Researcher: This site on elongation factor P from Hydrogenobaculum sp. mixes hydrophobic side chains with charges and exposed backbone, so a nanobody has to cover greasy surface without stranding polar groups.

The target is: MAEKIDINRIQRDMFIEYKGEPYRVVDYDHVKPGKGQAFVRVKAKNMNTGNAIEITYKSSDSIELADFEQVFAEFSYKDADEYHFLTQNTHEMISINAEDIKEEAKFLKEGMTVVVFIYKNKPIGIELPKAVELEVIETDPGFKGDTAAGGSKPAKLETGAVIQVPFFINEGDIVKVDTRTGQYLERLDRAQKK

The starting binder is: QVQLQESGGGLVQAGGSLRLSCTTSGFIFNGFSISWFRQAPGEEREFVGEILGYTSIARYADSVKGRFTISRDNAKNTFYLQMNSLKTEDTAVYYCARSTSPLDPDDNDDDIPWGQGTQVTVSS

Predicted structure:
């Protein structure tokens, strides 16, 4: 049965049900006008589509919680159409359509642990660690005098994704990347030969 | 206001068992994880284990895997850490924490301060 809560209980990162679809709460704002009924405006992201919407709940409304599962899984391999994950608890294979995780897959490396979201017995998405460490396999050489520059250049990561990095980054460097924004965070001193 | 309170610590002999509790107030068990950490004197706080959202899905540090189990009771707003086959190196203050980033166990919710924890002492 779907659980319902009053509007006072809303919290960021909750999963809610709205018009038959699961959403993650990004933000909310309680409004208490001097006259009239209190309400909350909720900014939420659709877990199927990634689209953001705003929902207004009046004080008499209930917020329905989405009922779905989260499992830890390790990325095993990709074929033409799907990404395949091995669950950590039961060692079962979960397959997710590549289109459903296209943006997350940019930073997804074999052996990486993720959370898989399962809604109505269907895997609908994944969540990566907030930051991952990936090797730069292709970029223009770094040059003297560019280390203090505010500019950036593209770098291709071992996963195939392209991100913007500072000019001092070279091929073979290991970089820490924010998986939600695609931003370069720092260079690590663990670069390997090749 | 969400708050977490640890309890259930004590003195126990090696090979023994102990169950810790993490009681919550104001917490909705949707979209969050609860993690257990421990800190021995003079050492950094160490990840012990984590339970996802409102499911029974959990993962553990290698040092405690197979010996410790995390569970919860939604009716009591309480999480448990069942510790079996205790060793002297398990001696520490144990803490629970809430996280919105279950793959990043050290990234706990900054709005919920660490509690005082509960002392577990394992004697030989």
């Amino acid at each position: 049965m779907a659980e319902k809560i009053d509007i006072n209980r809303i919290q960021r990162d909750m999963f809610i049900e709205y018009k038959g679809e699961p959403y993650r709460v990004v933000d909310y704002d309680h409004v208490k006008p001097g006259k009239g009924q209190a309400f909350v405006r909720v900014k939420a992201k659709n877990m199927n589509t990634g689209n953001a919407i705003e929902i207004t709940y009046k004080s008499s409304d209930s917020i329905e919680l989405a009922d779905f599962e989260q499992v830890f899984a390790e990325f095993s391999y990709k074929d033409a159409d799907e990404y395949h994950f091995l669950t950590q608890n039961t060692h079962e294979m979960i397959s997710i359509n590549a289109e459903d995780i296209k943006e997350e897959a940019k930073f997804l490396k074999e052996g990486m642990t993720v959370v898989v979201f399962i809604y109505k017995n269907k895997p609908i998405g994944i969540e990566l660690p907030k930051a991952v460490e990936l090797e730069v396999i292709e970029t223009d050489p770094g040059f003297k005098g560019d280390t203090a520059a505010g500019g950036s250049k593209p770098a291709k990561l071992e996963t195939g994704a392209v991100i913007q990095v500072p000019f001092f980054i070279n091929e073979g460097d290991i970089v820490k990347v924010d998986t939600r924004t695609g931003q370069y965070l720092e260079r690590l001193d663990r670069a390997q030969k090749k | 206001q969400v708050q977490l309170q640890e309890s259930g610590g004590g003195l126990v002999q090696a090979g023994g068992s102990l169950r810790l509790s993490c009681t919550t107030s104001g917490f909705i068990f949707n979209g969050f994880s609860i993690s257990w950490f421990r800190q021995a004197p003079g050492e950094e706080r160490e990840f012990v284990g984590e339970i996802l959202g409102y499911t029974s899905i959990a993962r553990y540090a290698d040092s405690v895997k197979g010996r410790f189990t995390i569970s919860r009771d939604n009716a009591k707003n309480t999480f448990y850490l069942q510790m079996n086959s205790l060793k002297t190196e398990d001696t520490a203050v144990y803490y629970c924490a809430r996280s919105t980033s279950p793959l990043d166990p050290d990234d706990n919710d900054d709005d919920i301060p660490w509690g005082q924890g509960t002392q577990v002492t394992v004697s030989s």

Modeller: All structures here are computed, so every effect on binding is a prediction, not a measurement. Numbering runs sequentially along each chain rather than by an antibody scheme. Each round mutates the baseline, the best binder so far.

Researcher: Binder Ile28 rests on target Arg9 and Met14, and binder Ser101 on target Lys130. Would Ile28 to Thr with Ser101 to Trp make binding worse or better?

Modeller: Neither, by prediction. Trp101 reaches target Pro129, Lys130 and Arg180, while Thr28 only grazes target Gln11. A gain may offset a loss.

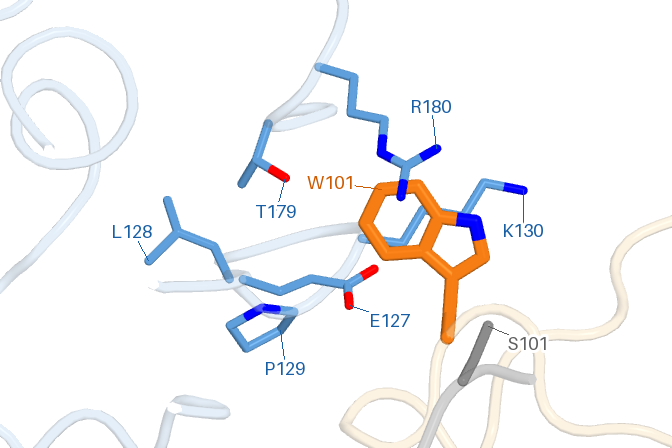
Ser101 to Trp near target Pro129, Lys130 and Arg180, with the old side chain gray, the new orange and target residues blue. Here and below, any dashes link polar atoms that lie close in one sampled model; the discussion ignores those that don't recur across predictions.

Researcher: Binder Ile57 brushes target Gln70, Phe72 and Asn89. Would you expect Ile57 to Trp to help?

Modeller: No, predicted engagement seems unaffected. Tryptophan lies against target Val71, Phe72, Thr87 and Asn89, but contacts lost elsewhere may cancel the benefit.

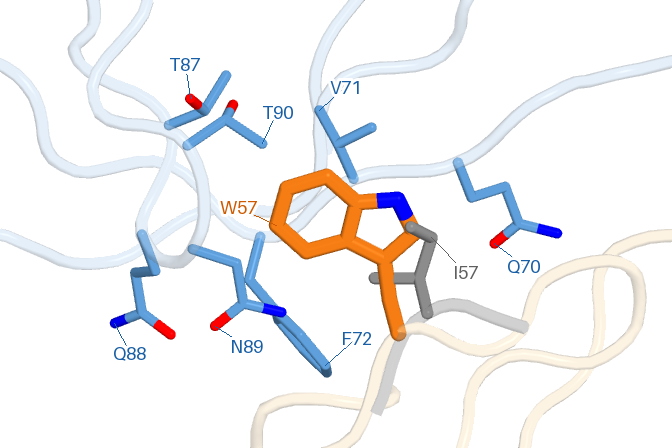
Ile57 to Trp near target Val71, Phe72, Thr87 and Asn89.

Researcher: Binder Gly31 skims target Asp13, Phe15 and Gln70. What would you expect from Gly31 to Leu?

Modeller: Expect much weaker binding. No reliable bound arrangement emerges, so contacts cannot explain the drop.

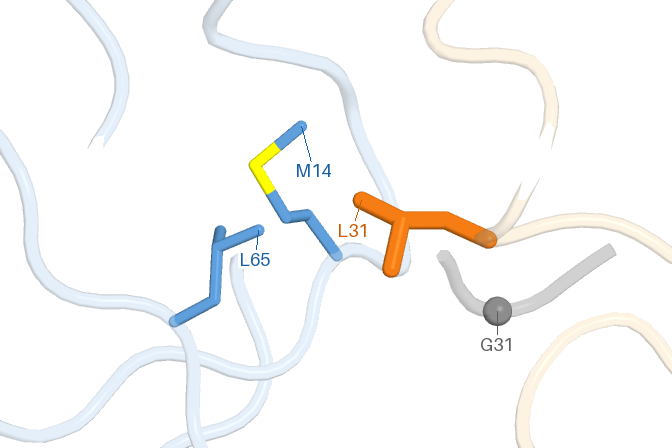
Gly31 to Leu near target Met14 and Leu65, with the old binder overlaid on the new pose.

Researcher: Binder Asp104 meets target Pro129 and Lys130, hydrogen-bonding to the latter's backbone. Would Asp104 to Gly, with Ile28 to Ala beside target Met14, be worse or better?

Modeller: Far worse, in prediction, and the binder's placement is uncertain. Both mutations trim contacting side chains, so either could be responsible.

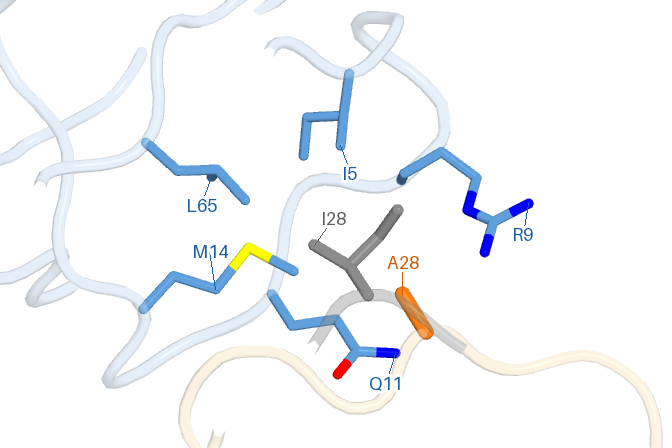
Ile28 to Ala near target Ile5, Arg9 and Met14.

Researcher: Binder Leu52 lies along target Gln70 to Phe72. Binder Leu103 nestles among target Phe72, Thr113, Val114, Val115, Leu128 and Pro129. Would Leu52 to Arg with Leu103 to Phe help?

Modeller: No, they are predicted to hinder engagement severely, leaving no dependable pose. Charge or a rigid ring may fit this largely hydrophobic surface poorly, but neither is tried alone.

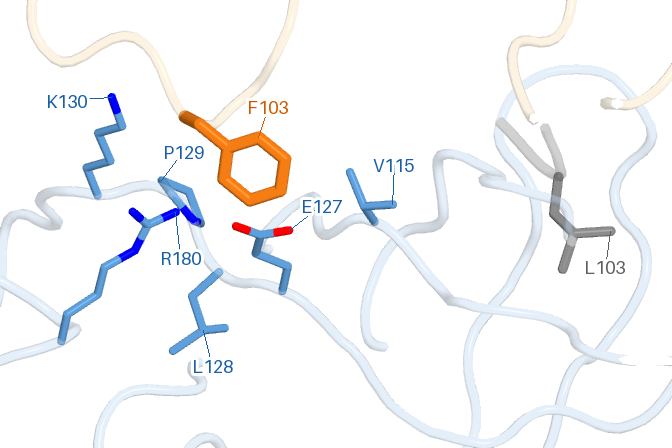
Leu103 to Phe near target Val115, Leu128 and Pro129, with the old binder overlaid on the new pose.

Researcher: What would you expect from Ser101 to Thr, where serine touches target Lys130?

Modeller: Expect roughly unchanged binding. Threonine keeps no steady target contact, suggesting that the serine's contributes little.

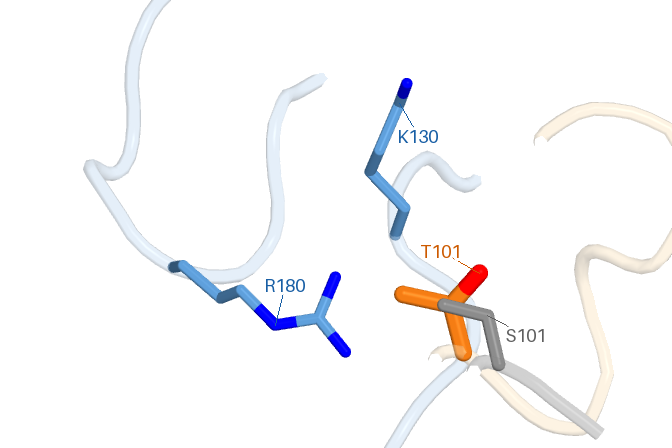
Ser101 to Thr near target Lys130 and Arg180.

Researcher: Binder Phe32 leans on target Gln11 and Asp13, beside the binder's lightly engaged Gly31. Would Gly31 to Ala with Phe32 to Tyr be worse or better?

Modeller: Neither, as modelled. Ala31 meets target Met14, and Tyr32 hydrogen-bonds to target Gln11 and the Arg12 backbone. Binder Asn30 lets go of target Phe15, perhaps evening the balance.

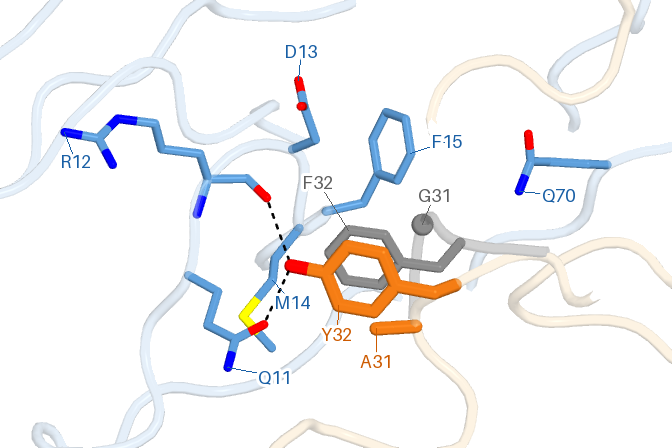
Phe32 to Tyr and Gly31 to Ala near target Gln11, Arg12 and Met14.

Researcher: Binder Thr55 grazes target Glu69 and Gln70, while binder Asp104 holds the target's Lys130 backbone. Would Thr55 to Ser with Asp104 to Tyr help?

Modeller: No, predicted engagement falls sharply, with no trustworthy pose. Both variants lacking Asp104 fare badly, which implicates its hydrogen bond, though each carries another mutation.

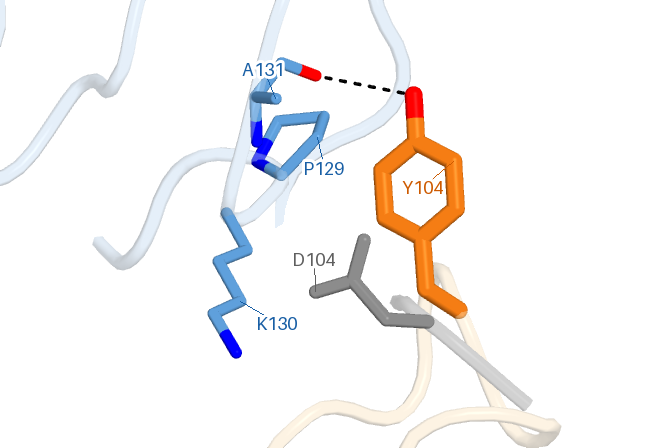
Asp104 to Tyr near target Pro129, Lys130 and Ala131.

Researcher: What would you expect from Gly31 to Tyr, where glycine scarcely reaches target Phe15?

Modeller: Expect about the same binding. Tyrosine contacts target Met14, Phe15 and Leu65, taking over binder Asn30's hydrogen bond to the Phe15 backbone. Size alone therefore cannot explain leucine's result here.

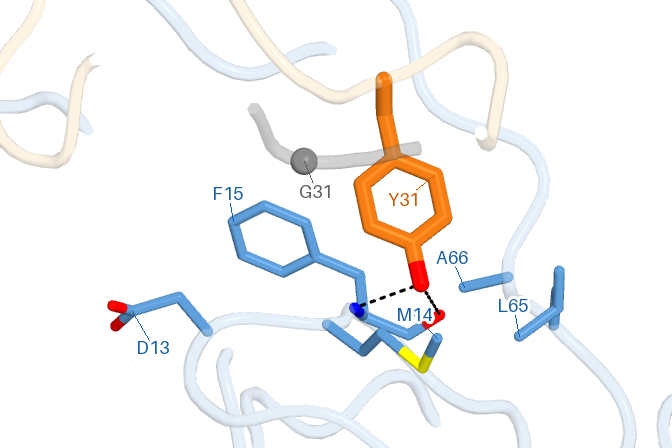
Gly31 to Tyr near target Met14, Phe15 and Leu65, with the old binder overlaid on the new pose.

Researcher: Would Leu52 to Pro, against target Gln70, Val71 and Phe72, make binding worse or better?

Modeller: Far worse, by prediction, without a settled pose. Proline probably sacrifices leucine's packing and may also distort the binder's backbone.

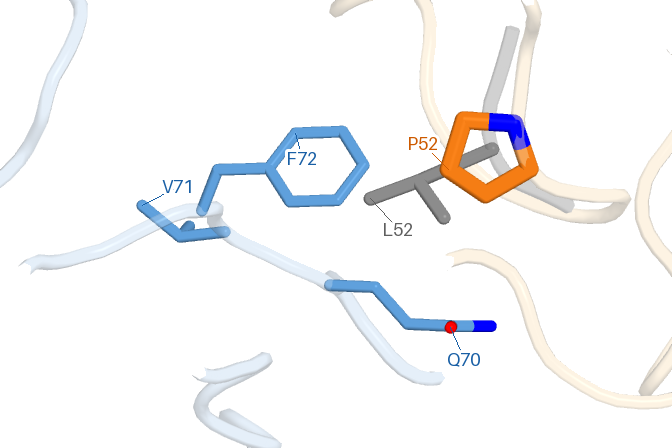
Leu52 to Pro near target Gln70, Val71 and Phe72.

Researcher: Would Ile28 to Thr alone help, at the contact with target Arg9 and Met14?

Modeller: No, it is expected to hinder engagement, and the pose is uncertain. A smaller, more polar side chain probably covers that patch less well. This supports the idea that Trp101 compensates in the earlier pairing.

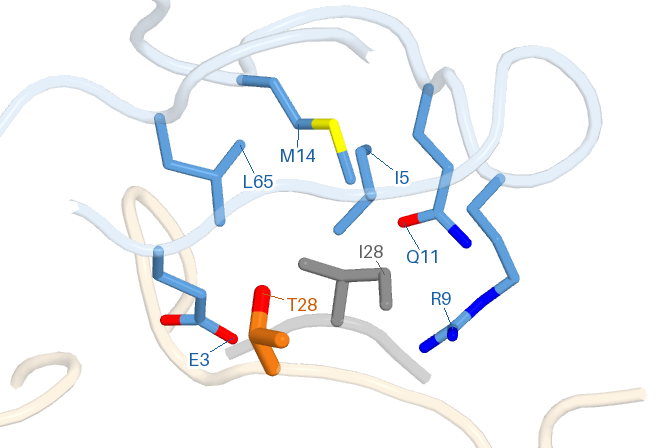
Ile28 to Thr near target Arg9, Gln11 and Met14.

Researcher: Binder Asn30 hydrogen-bonds to the target backbone at Phe15 and Ala66. What would you expect from Asn30 to Val, plus Ile28 to Met beside target Arg9 and Met14?

Modeller: Expect weaker binding, with no convincing placement. Valine's side chain cannot make those bonds, although methionine may share the blame. The starting binder remains the baseline.

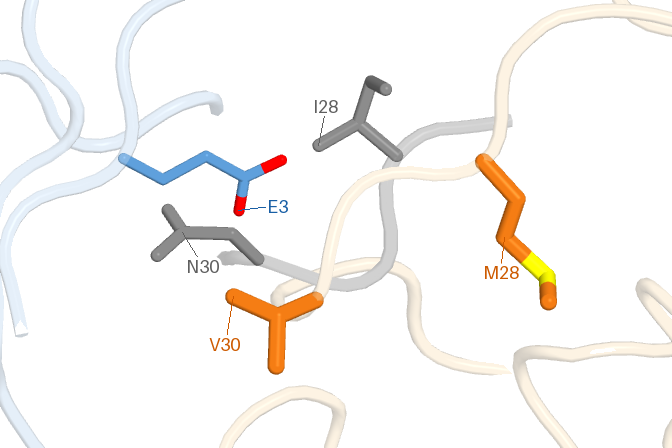
Asn30 to Val and Ile28 to Met with target Glu3, the old binder overlaid on the new pose.

Researcher: Binder Tyr54 touches target Phe68 and hydrogen-bonds to its backbone, while binder Gly53 has no steady partner. Would Gly53 to Ser with Tyr54 to Arg be worse or better?

Modeller: Better, by prediction, and this becomes the baseline. Arg54 keeps the backbone bond, while binder Thr55 gains contact with target Glu69 and a hydrogen bond to the target's Gln70 backbone. Positive charge may suit this acidic neighbourhood, but the two mutations are not separated.

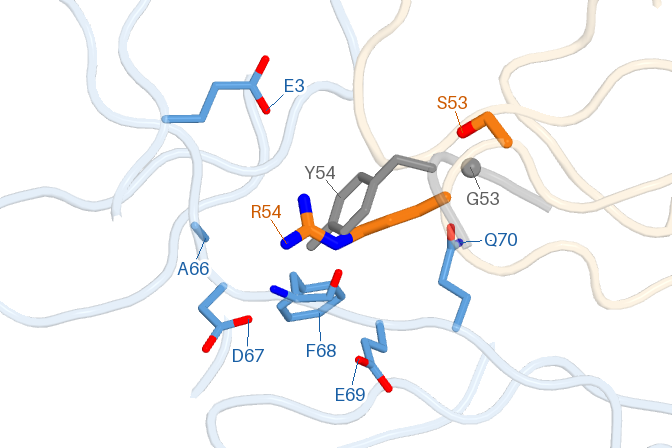
Tyr54 to Arg and Gly53 to Ser near target Glu3, Asp67, Phe68 and Glu69.

Researcher: Would Arg54 to Lys help, given arginine's bond to the target's Phe68 backbone?

Modeller: Yes, it is predicted to help slightly, and it carries forward. Lysine makes the same bond, so the contacts do not explain its edge.

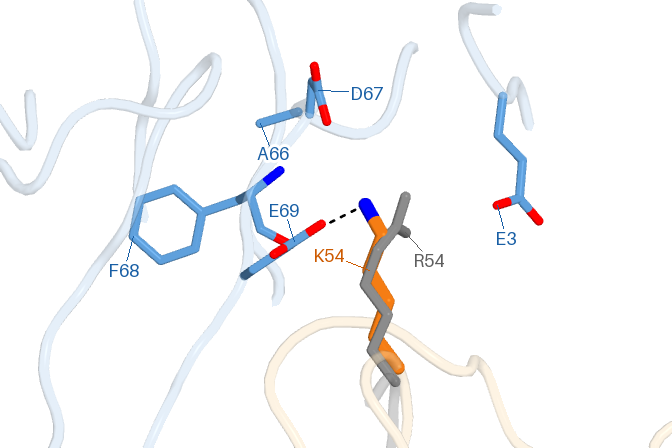
Arg54 to Lys near target Glu3, Asp67 and Phe68.

Researcher: Binder Ile57 now sits against target Val71 and Asn89. What would you expect from Ile57 to Ser?

Modeller: Expect stronger binding, probably, and Ser57 joins the baseline. It still touches target Val71 and adds a hydrogen bond to the target's Phe72 backbone. That seems to outweigh the loss of binder Gly26's hydrogen bond to target Gln11 and binder Asp111's salt bridge to target Arg12.

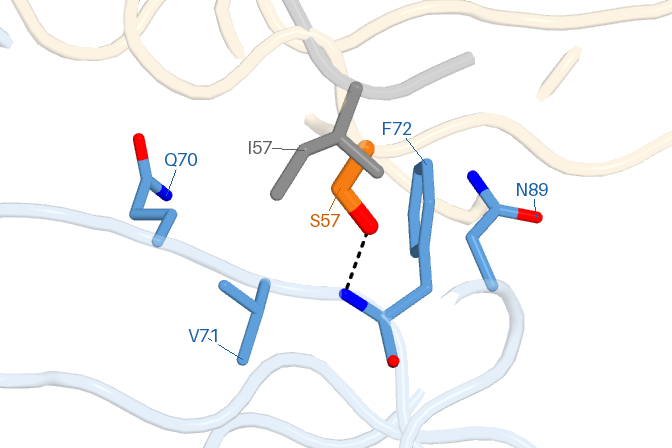
Ile57 to Ser near target Val71, Phe72 and Asn89.

Researcher: Binder Thr55 contacts target Glu69 and Val71 and bonds to the target's Gln70 backbone. Would Thr55 to Gly be worse or better?

Modeller: Neither, as modelled, so Thr55 stays. Glycine only brushes target Glu69, but new contacts, including a salt bridge from binder Lys54 to target Asp67, may compensate.

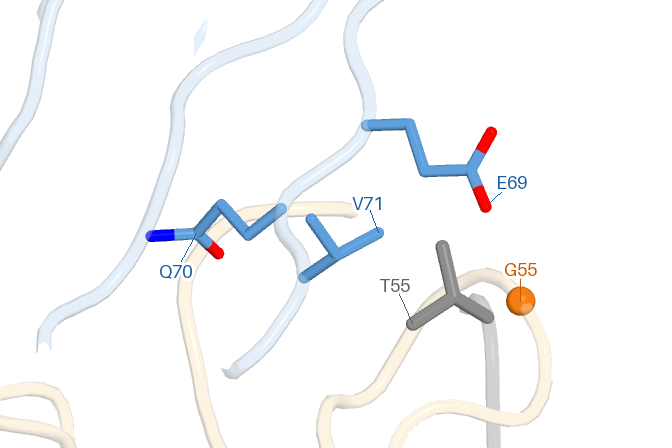
Thr55 to Gly near target Glu69, Gln70 and Val71.

Researcher: Binder Ile34 and Ser53 make no lasting target contact. Would Ile34 to Asp with Ser53 to Gly help?

Modeller: Yes, a slight gain is predicted, and both are kept. Neither new residue steadily touches the target. Binder Lys54 gains a salt bridge to target Glu3, while binder Thr100 and Pro102 lose contacts with target Arg24 and Phe72, respectively. The effect is presumably indirect and cannot be assigned to either mutation.

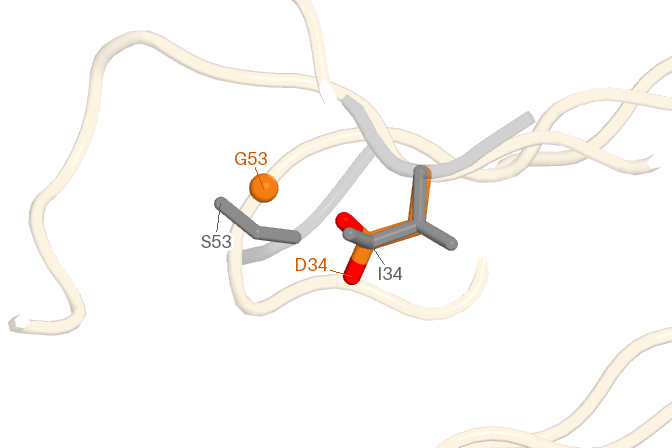
Ile34 to Asp and Ser53 to Gly, with no target residue close enough to draw.

Researcher: Which variant ranks best overall?

Modeller: The one carrying Asp34, Lys54 and Ser57, with position 53 back to glycine. Its predicted binding is far better than the start's, and its interface is confidently modelled.

Its sequence is: QVQLQESGGGLVQAGGSLRLSCTTSGFIFNGFSDSWFRQAPGEEREFVGEILGKTSSARYADSVKGRFTISRDNAKNTFYLQMNSLKTEDTAVYYCARSTSPLDPDDNDDDIPWGQGTQVTVSS

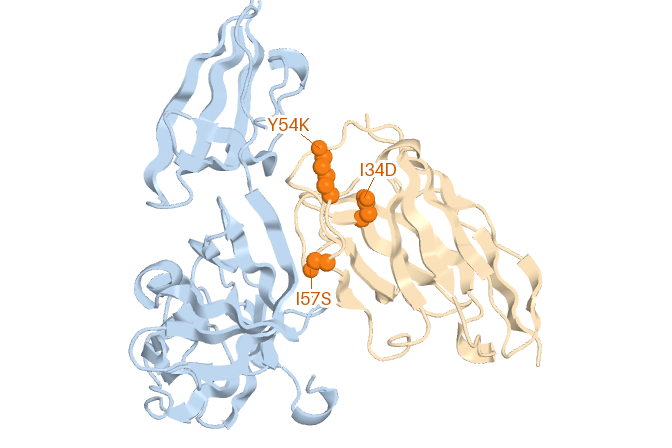
The whole final complex, target pale blue and binder pale orange, with side chains that differ from the start as orange spheres.

Researcher: What does this target want from a binder?

Modeller: The predictions favor leucines at binder positions 52 and 103, covering the hydrophobic surface around target Phe72. Around them, they favor polar side chains that reach target backbone: Asn30 to Phe15 and Ala66, Ser57 to Phe72, and Asp104 to Lys130. Opposite charges pair binder Lys54 with target Glu3 and binder Asp107 with target Lys130. The evidence for binder positions 30, 103 and 104 comes from paired mutations, and for 107 from contacts alone.

They also favor hydrophobic cover near target Met14, supplied by binder Ile28 at the start and by binder Phe27 and Phe29 in the best variant. They argue against proline at 52, leucine at 31 and threonine alone at 28, and suggest caution in replacing Leu103 or Asp104. Large aromatics at 31 or 57 add contact without improving predicted binding.